Q: The target is a phage terminase small subunit of the P27 family, from a Pirellulaceae bacterium.

Target sequence: MKHPPPQHLDEQSRAKWSELLPILERRGDVDGGTMDALSCYCSAWSRWTAAEAKVSELGTVVKSPAGFPVANPYVSIAAAAQRQMRQWALELRLTPKSRGRKAESGEESAVSRILRVMDQQEATA

Starting minibinder: MSERVRRIIRALRRVIAEEPKDDLPEANRLFEATLERLSPEDADALERAYMEMVDEYFDRAARRR

Backbone model:
């Protein structure tokens, strides 16, 4: 493609880049600023995904090398990455605006799908 | 990467890797506290570095079984 993903992006980040770049291209929104924002978004998305996988595997509480329970730091990493994703999604205009009940068409952006998953997942402190 | 973020990363690494305290809760508390005051770009750099430190921490722990 004319705009390959940056080399520092891992395989998962590159897949997300390939998914989202065409959306920006169709809107005519491909410039240096938007490509930097997309790179940051994809990086945060991959980090969020990896951290959530670690939380799912290890639980929200893990054992230190000394053997006592401590909070899983991947929870904090996931939360931070999620905030970054939301910020960059807004900058890239990937989040749907409120459309009321009539606006629920079959066409859904990747960010709208992410937000739906988050709504289904009850937040626990 | 800003000079401030480099100092924070060094401080985190000392808490989590170098001193015999192995104080993961303190490292995580420091991470969260400093993150709130950083620009998005600096926060991204800190988040990447911290995840690497946490990955290394658990790799070392697994090896010491």
């Amino acid at each position: 493609m004319k705009h390959p993903p940056p080399q520092h992006l891992d395989e998962q980040s590159r897949a997300k880049w390939s998914e989202l770049l065409p959306i920006l291209e169709r809107r005519g929104d491909v410039d240096g600023g938007t490509m930097d924002a997309l790179s940051c978004y994809c990086s945060a998305w991959s980090r969020w995904t990896a951290a959530e996988a670690k939380v799912s595997e290890l639980g929200t509480v893990v054992k230190s090398p000394a053997g006592f329970p401590v909070a899983n730091p991947y929870v904090s990493i996931a939360a931070a990455a999620q905030r970054q994703m939301r910020q960059w999604a807004l900058e890239l205009r990937l989040t749907p605006k409120s459309r009321g009940r009539k606006a629920e068409s079959g066409e859904e952006s990747a960010v709208s799908r992410i937000l739906r998953v988050m709504d289904q997942q009850e937040a626990t402190a | 990467m800003s000079e401030r973020v480099r100092r924070i990363i060094r401080a985190l690494r000392r808490v989590i890797a170098e001193e015999p305290k192995d104080d993961l809760p303190e490292a995580n508390r420091l991470f969260e506290a400093t993150l709130e005051r950083l620009s998005p770009e600096d926060a991204d750099a800190l988040e990447r570095a911290y995840m690497e430190m946490v990955d290394e921490y658990f790799d070392r722990a697994a090896r010491r079984r």

A: Nothing here is measured; all structures and effects on binding are computed.

Q: The first trial puts asparagine in place of the binder's Lys21, a loop residue with no lasting target contact. Does that help or harm?

A: It is predicted to help, and this design becomes the current lead. Asn21 makes no lasting contact either, so the contacts don't explain the gain.

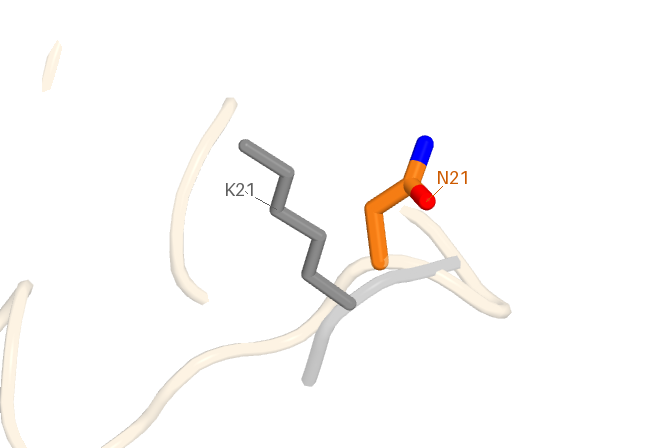
Asparagine in place of Lys21, with the old side chain gray and the new orange; target residues, blue in other close-ups, are too distant to appear. The close-ups each come from a single predicted structure, whose polar contacts are dashed; the text counts only contacts that most of the models share.

Q: In helix 2, the binder's Asn28 rests against the target's Pro73 and hydrogen-bonds to Ser76. Should I worry about methionine in its place?

A: Yes, predicted binding is far worse. Methionine touches the target's Ala71 and Pro73 but loses the bond to Ser76, which greasy contact apparently cannot replace.

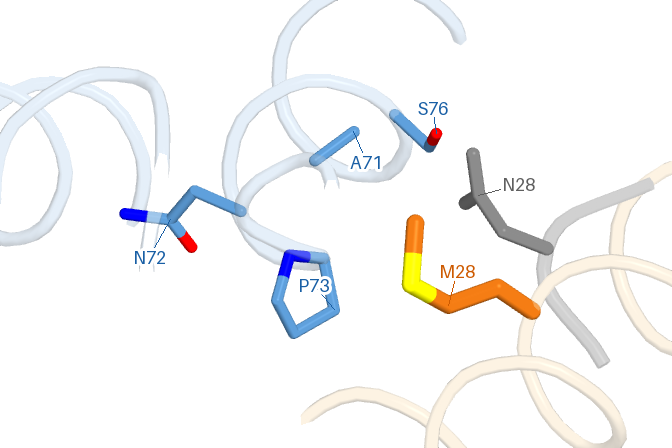
Methionine in place of Asn28, near the target's Ala71, Pro73 and Ser76.

Q: Is the binder improved by glutamine in place of Leu24 and asparagine in place of Asp55? Leu24, in the loop, meets the target's Pro73; Asp55, in helix 3, hydrogen-bonds to the target's Tyr74.

A: It appears not; predicted binding worsens. Both contacts survive, and Asn55 also leans on Tyr74. Polar glutamine may suit the proline ring less than leucine does, but the replacements aren't separated here.

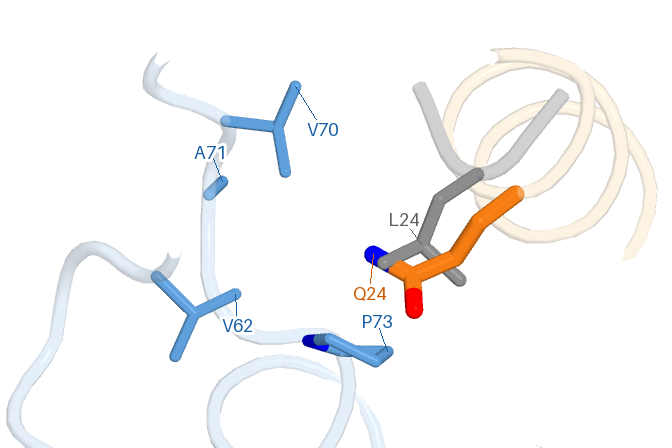
Glutamine in place of Leu24, near the target's Val62, Val70 and Pro73.

Q: Does aspartate in place of the binder's Glu36, in helix 2 with no steady target contact, undermine the current lead?

A: No, it keeps pace in the predictions, though it isn't adopted. The shorter acid also stays unengaged, which probably explains the indifference.

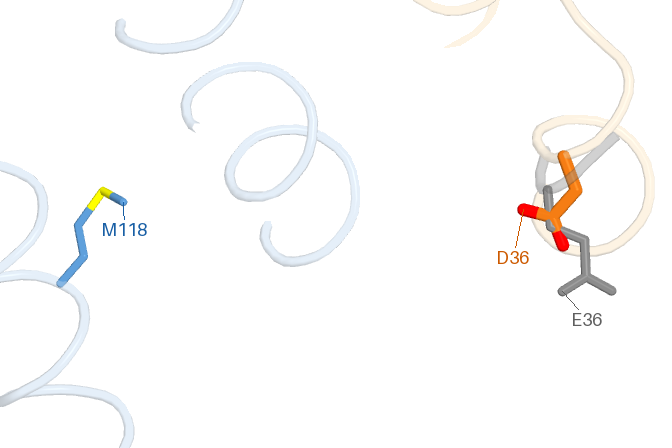
Aspartate in place of Glu36, with the target's Met118.

Q: Next come valine in place of Leu35, methionine in place of Glu47 and leucine in place of Arg64. Leu35 grazes the target's Ala80 and Arg83, and Arg64 has no steady partner. Glu47, in helix 3, forms a salt bridge with the target's Arg47 and touches Ala80 and Gln84. Help or harm?

A: Harm, by prediction. Val35 meets the target's Ala80, Met47 meets Ala80 and Ala81, and Leu64 stays free. Losing the salt bridge may be the cost, despite a new one between the binder's Asp55 and the target's Lys54, but no replacement is isolated.

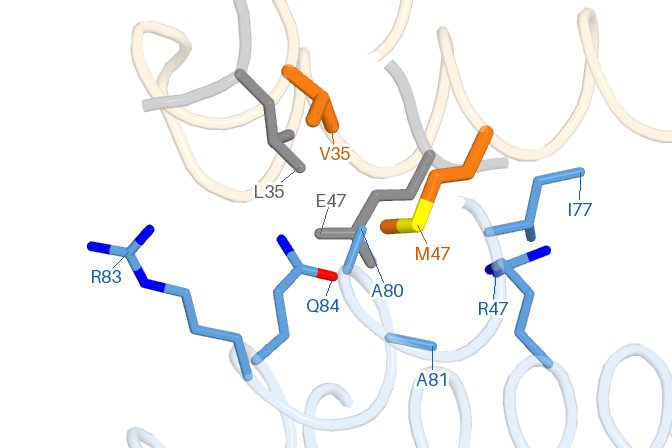
Methionine in place of Glu47 and valine in place of Leu35, near the target's Arg47, Ala80 and Gln84.

Q: Should I worry about threonine in place of Pro25, arginine in place of Glu41 and glutamine in place of Ala61? Pro25, in helix 2, sits against the target's Val70. In helix 3, Glu41 brushes the target's Trp88 and Ala61 has no steady contact.

A: No, binding is predicted to improve, and all three enter the current lead. Thr25 only skims Val70, Arg41 has no steady partner, and Gln61 grazes the target's Pro65. The binder's Asp22 and Asp23 now reach the target's Pro65 and Ser64, so a better-seated loop may be responsible, though no single replacement can be credited.

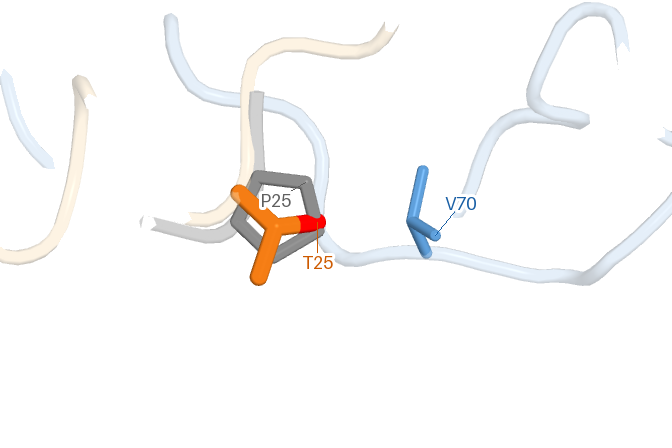
Threonine in place of Pro25, beside the target's Val70.

Q: Phe58, in the binder's helix 3, lies against the target's Pro73 and Tyr74. Is leucine in its place an improvement?

A: It appears not; modelled binding is much worse. Leucine keeps Tyr74 but loses Pro73, and the binder's Asp23, Asn28 and Phe31 also lose contacts. The broad aromatic ring probably seats this end of the interface.

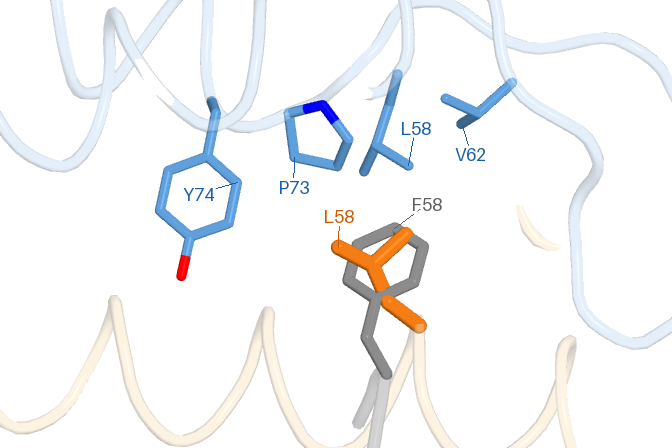
Leucine in place of Phe58, near the target's Val62, Pro73 and Tyr74.

Q: Do aspartate in place of Glu47 and valine in place of Arg48 undermine the current lead? Glu47 bridges to the target's Arg47 and touches Ala80; Arg48 skims the target's Ser43 and Arg47.

A: No, predicted binding keeps pace, and the current lead stays. Asp47 preserves the salt bridge and hydrogen-bonds to the target's Ala81 backbone, while Val48 rests against the target's Arg47. Keeping that arginine paired may be enough.

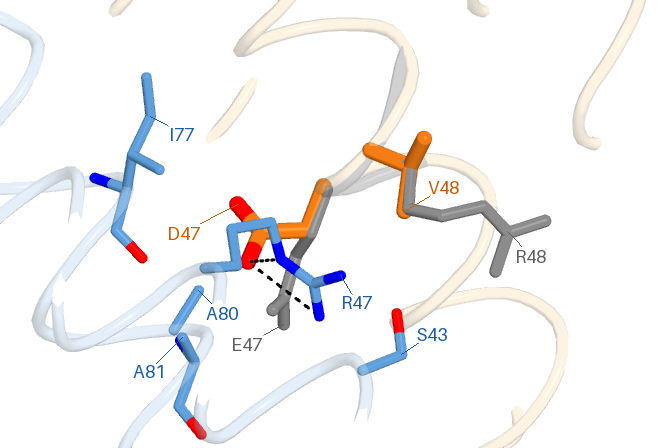
Aspartate in place of Glu47 and valine in place of Arg48, near the target's Ser43, Arg47 and Ala81.

Q: Do glutamate in place of Thr25 and tyrosine in place of Asp44 help or harm? Thr25 grazes the target's Val70; Asp44, in helix 3, forms a salt bridge with the target's Arg47.

A: They do great harm to predicted binding. Glu25 has no steady contact, and Tyr44 turns to the target's His8 and Ser43. The broken salt bridge is the likelier cause, though the replacements come together.

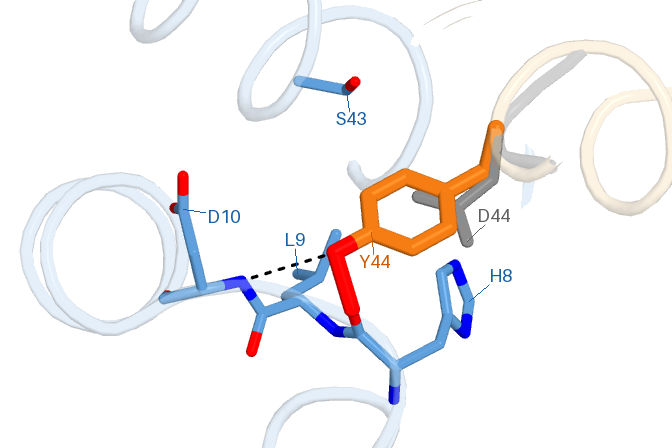
Tyrosine in place of Asp44, near the target's His8 and Ser43.

Q: Should I worry about valine in place of Leu35, which brushes the target's Ala80, with asparagine in place of Asp55, which touches and hydrogen-bonds to the target's Tyr74?

A: No, predicted binding is about level, and the current lead stands. Val35 loses touch, while Asn55 keeps the bond, which seems not to need a charge. That points toward Gln24 and Met47 in the earlier losses involving these replacements.

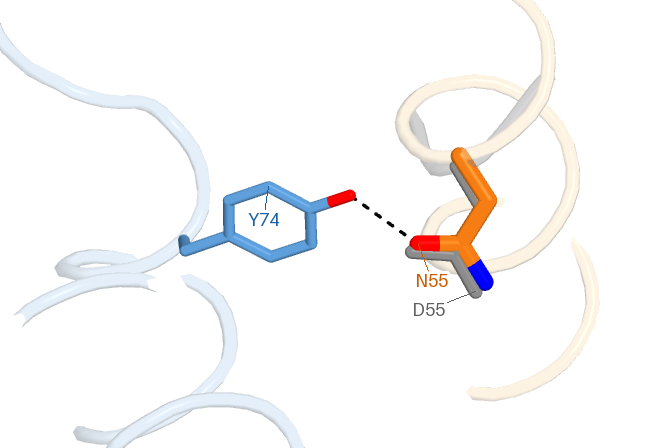
Asparagine in place of Asp55, beside the target's Tyr74.

Q: Is the binder improved by threonine alone in place of Glu47, which pairs with the target's Arg47 and touches Ala80?

A: It appears not; computed binding worsens. Thr47 hydrogen-bonds to the target's Gln84, but the salt bridge goes, and the binder's Arg48 now sits close to the target's Arg47. Those positive charges probably repel.

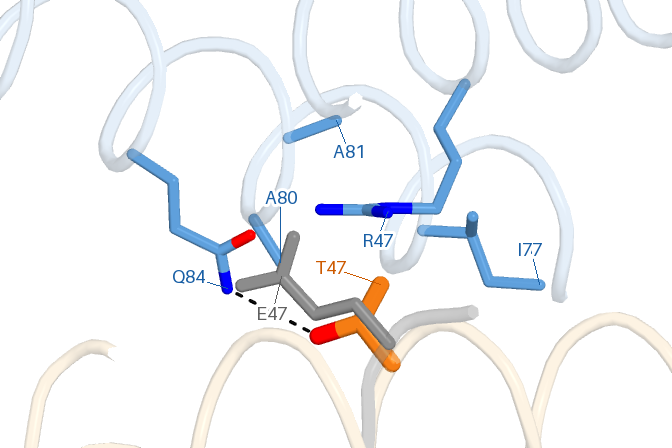
Threonine in place of Glu47, near the target's Arg47, Ala80 and Gln84.

Q: Does valine in place of Phe31, which lies in helix 2 against the target's Ser76 and Ala80, undermine the current lead?

A: Yes, severely, in the predictions. Valine makes no steady contact, and the binder's Glu32 loses its bond to Ser76, although the binder's loop gains contacts. Such small target residues probably need a large side chain to reach them.

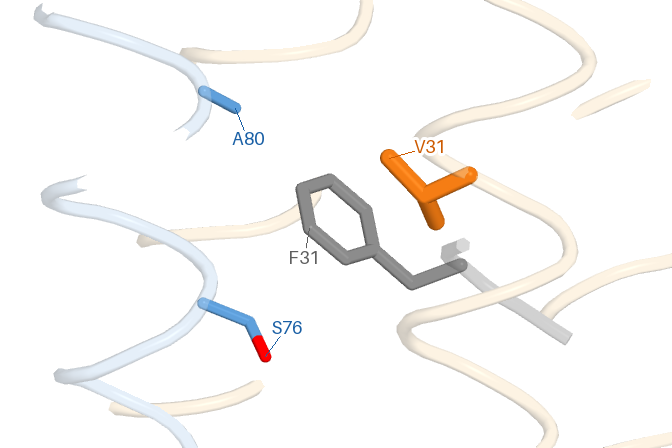
Valine in place of Phe31, with the target's Ser76 and Ala80.

Q: Now take leucine in place of Glu32, which hydrogen-bonds to the target's Ser76, and tyrosine in place of Asp44, partner of the target's Arg47. Help or harm?

A: Large predicted harm. The complex is too uncertain for new contacts to be read. Losing both polar anchors is a plausible cause, but their shares are unknown.

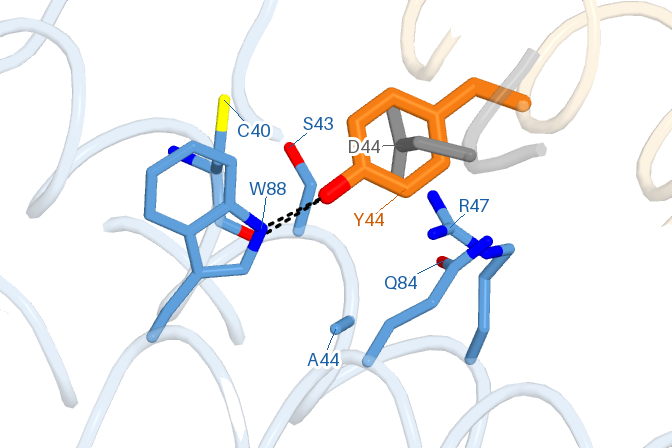
Tyrosine in place of Asp44, with the target's Ser43, Arg47, Gln84 and Trp88.

Q: Should I worry about threonine in place of Glu47 together with glutamine in place of Arg48? Glu47 bridges to the target's Arg47, which Arg48 only skims.

A: No, predicted binding improves, and both join the current lead. Thr47 bonds to the target's Gln84, and Gln48 hydrogen-bonds to the target's Arg47. Since threonine alone fares worse, glutamine makes the difference in this pairing, probably by turning a repulsion into a bond.

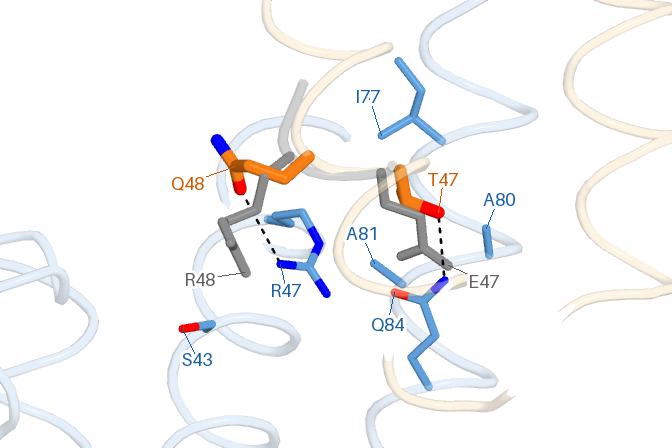
Threonine in place of Glu47 and glutamine in place of Arg48, near the target's Arg47 and Gln84.

Q: Is the binder improved by glutamine in place of Asn21 and tryptophan in place of Leu35? Asn21 now brushes the target's Pro65 and Ala66, and Leu35 the target's Ala80 and Gln84.

A: It appears not; predicted binding hardly changes, and neither is kept. Gln21 makes the same light contacts. Trp35 covers the target's Ala80 and Arg83, and the binder's Glu36 gains a salt bridge to Arg83, so added contact here seems to buy little.

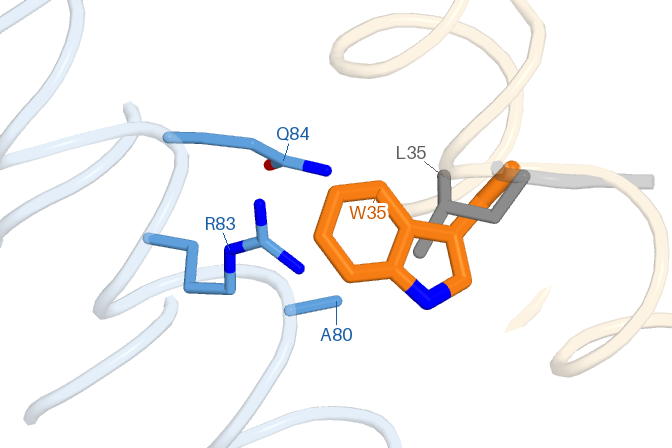
Tryptophan in place of Leu35, near the target's Ala80, Arg83 and Gln84.

Q: Do glutamine in place of Glu32 and isoleucine in place of Phe58 undermine the current lead? Glu32 bonds to the target's Ser76; Phe58 covers the target's Pro73 and Tyr74.

A: Yes, predicted binding falls sharply. The binder shifts, with Gln32 bonding to the target's Arg83 and Ser76 backbone, and Ile58 touching the target's Leu58 and Tyr74 but not Pro73. The earlier leucine result suggests that losing the ring could suffice, though Gln32 may contribute.

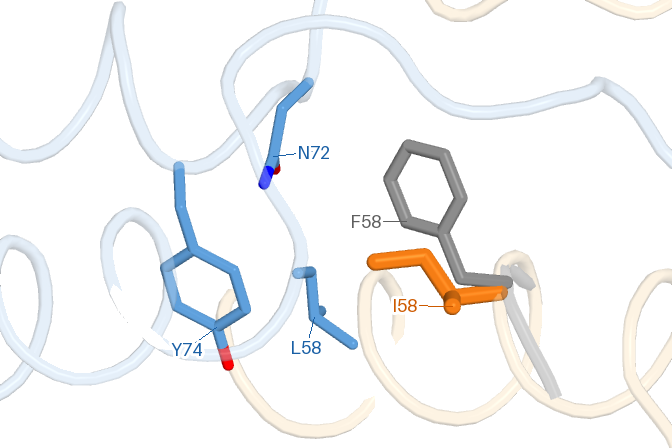
Isoleucine in place of Phe58, near the target's Leu58, Asn72 and Tyr74.

Q: Which design is best overall, and what does this target want?

A: The best carries Asn21, Thr25, Arg41, Thr47, Gln48 and Gln61. It is predicted to bind far better than the start, with a confidently modelled interface.

Final sequence: MSERVRRIIRALRRVIAEEPNDDLTEANRLFEATLERLSPRDADALTQAYMEMVDEYFDRQARRR

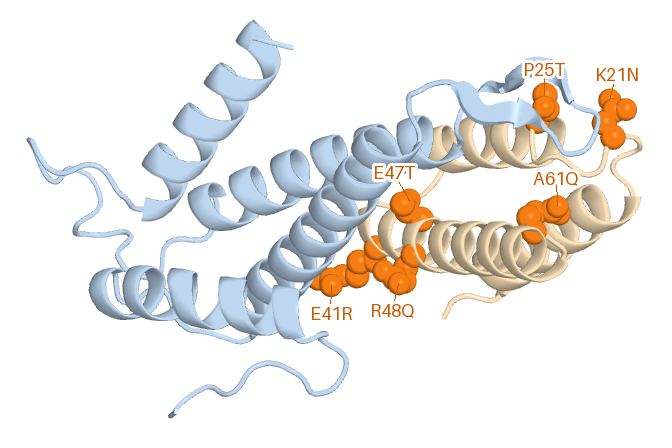
The final complex, with the target pale blue, the binder pale orange and side chains that differ from the start as orange spheres.

The predictions favor aromatic rings at binder positions 31 and 58, the first against the target's Ser76 and Ala80, the second against Pro73 and Tyr74. The binder's Leu24, Tyr50, Met51 and Val54 supply further nonpolar contact across the target's Pro73, Tyr74 and Ile77, though the last three are never varied.

They also favor hydrogen-bonding side chains: the binder's Asn28 and Glu32 for the target's Ser76, and aspartate or asparagine at 55 for Tyr74. The target's Arg47 appears to want the binder's Asp44 plus either an acid at 47 or glutamine at 48, the latter doing best alongside Thr47, which bonds to the target's Gln84. Binder positions 35 and 36 look tolerant.

The predictions argue against shrinking either phenylalanine, trading polar anchors for greasy or bulky side chains, and leaving an uncompensated positive charge beside the target's Arg47.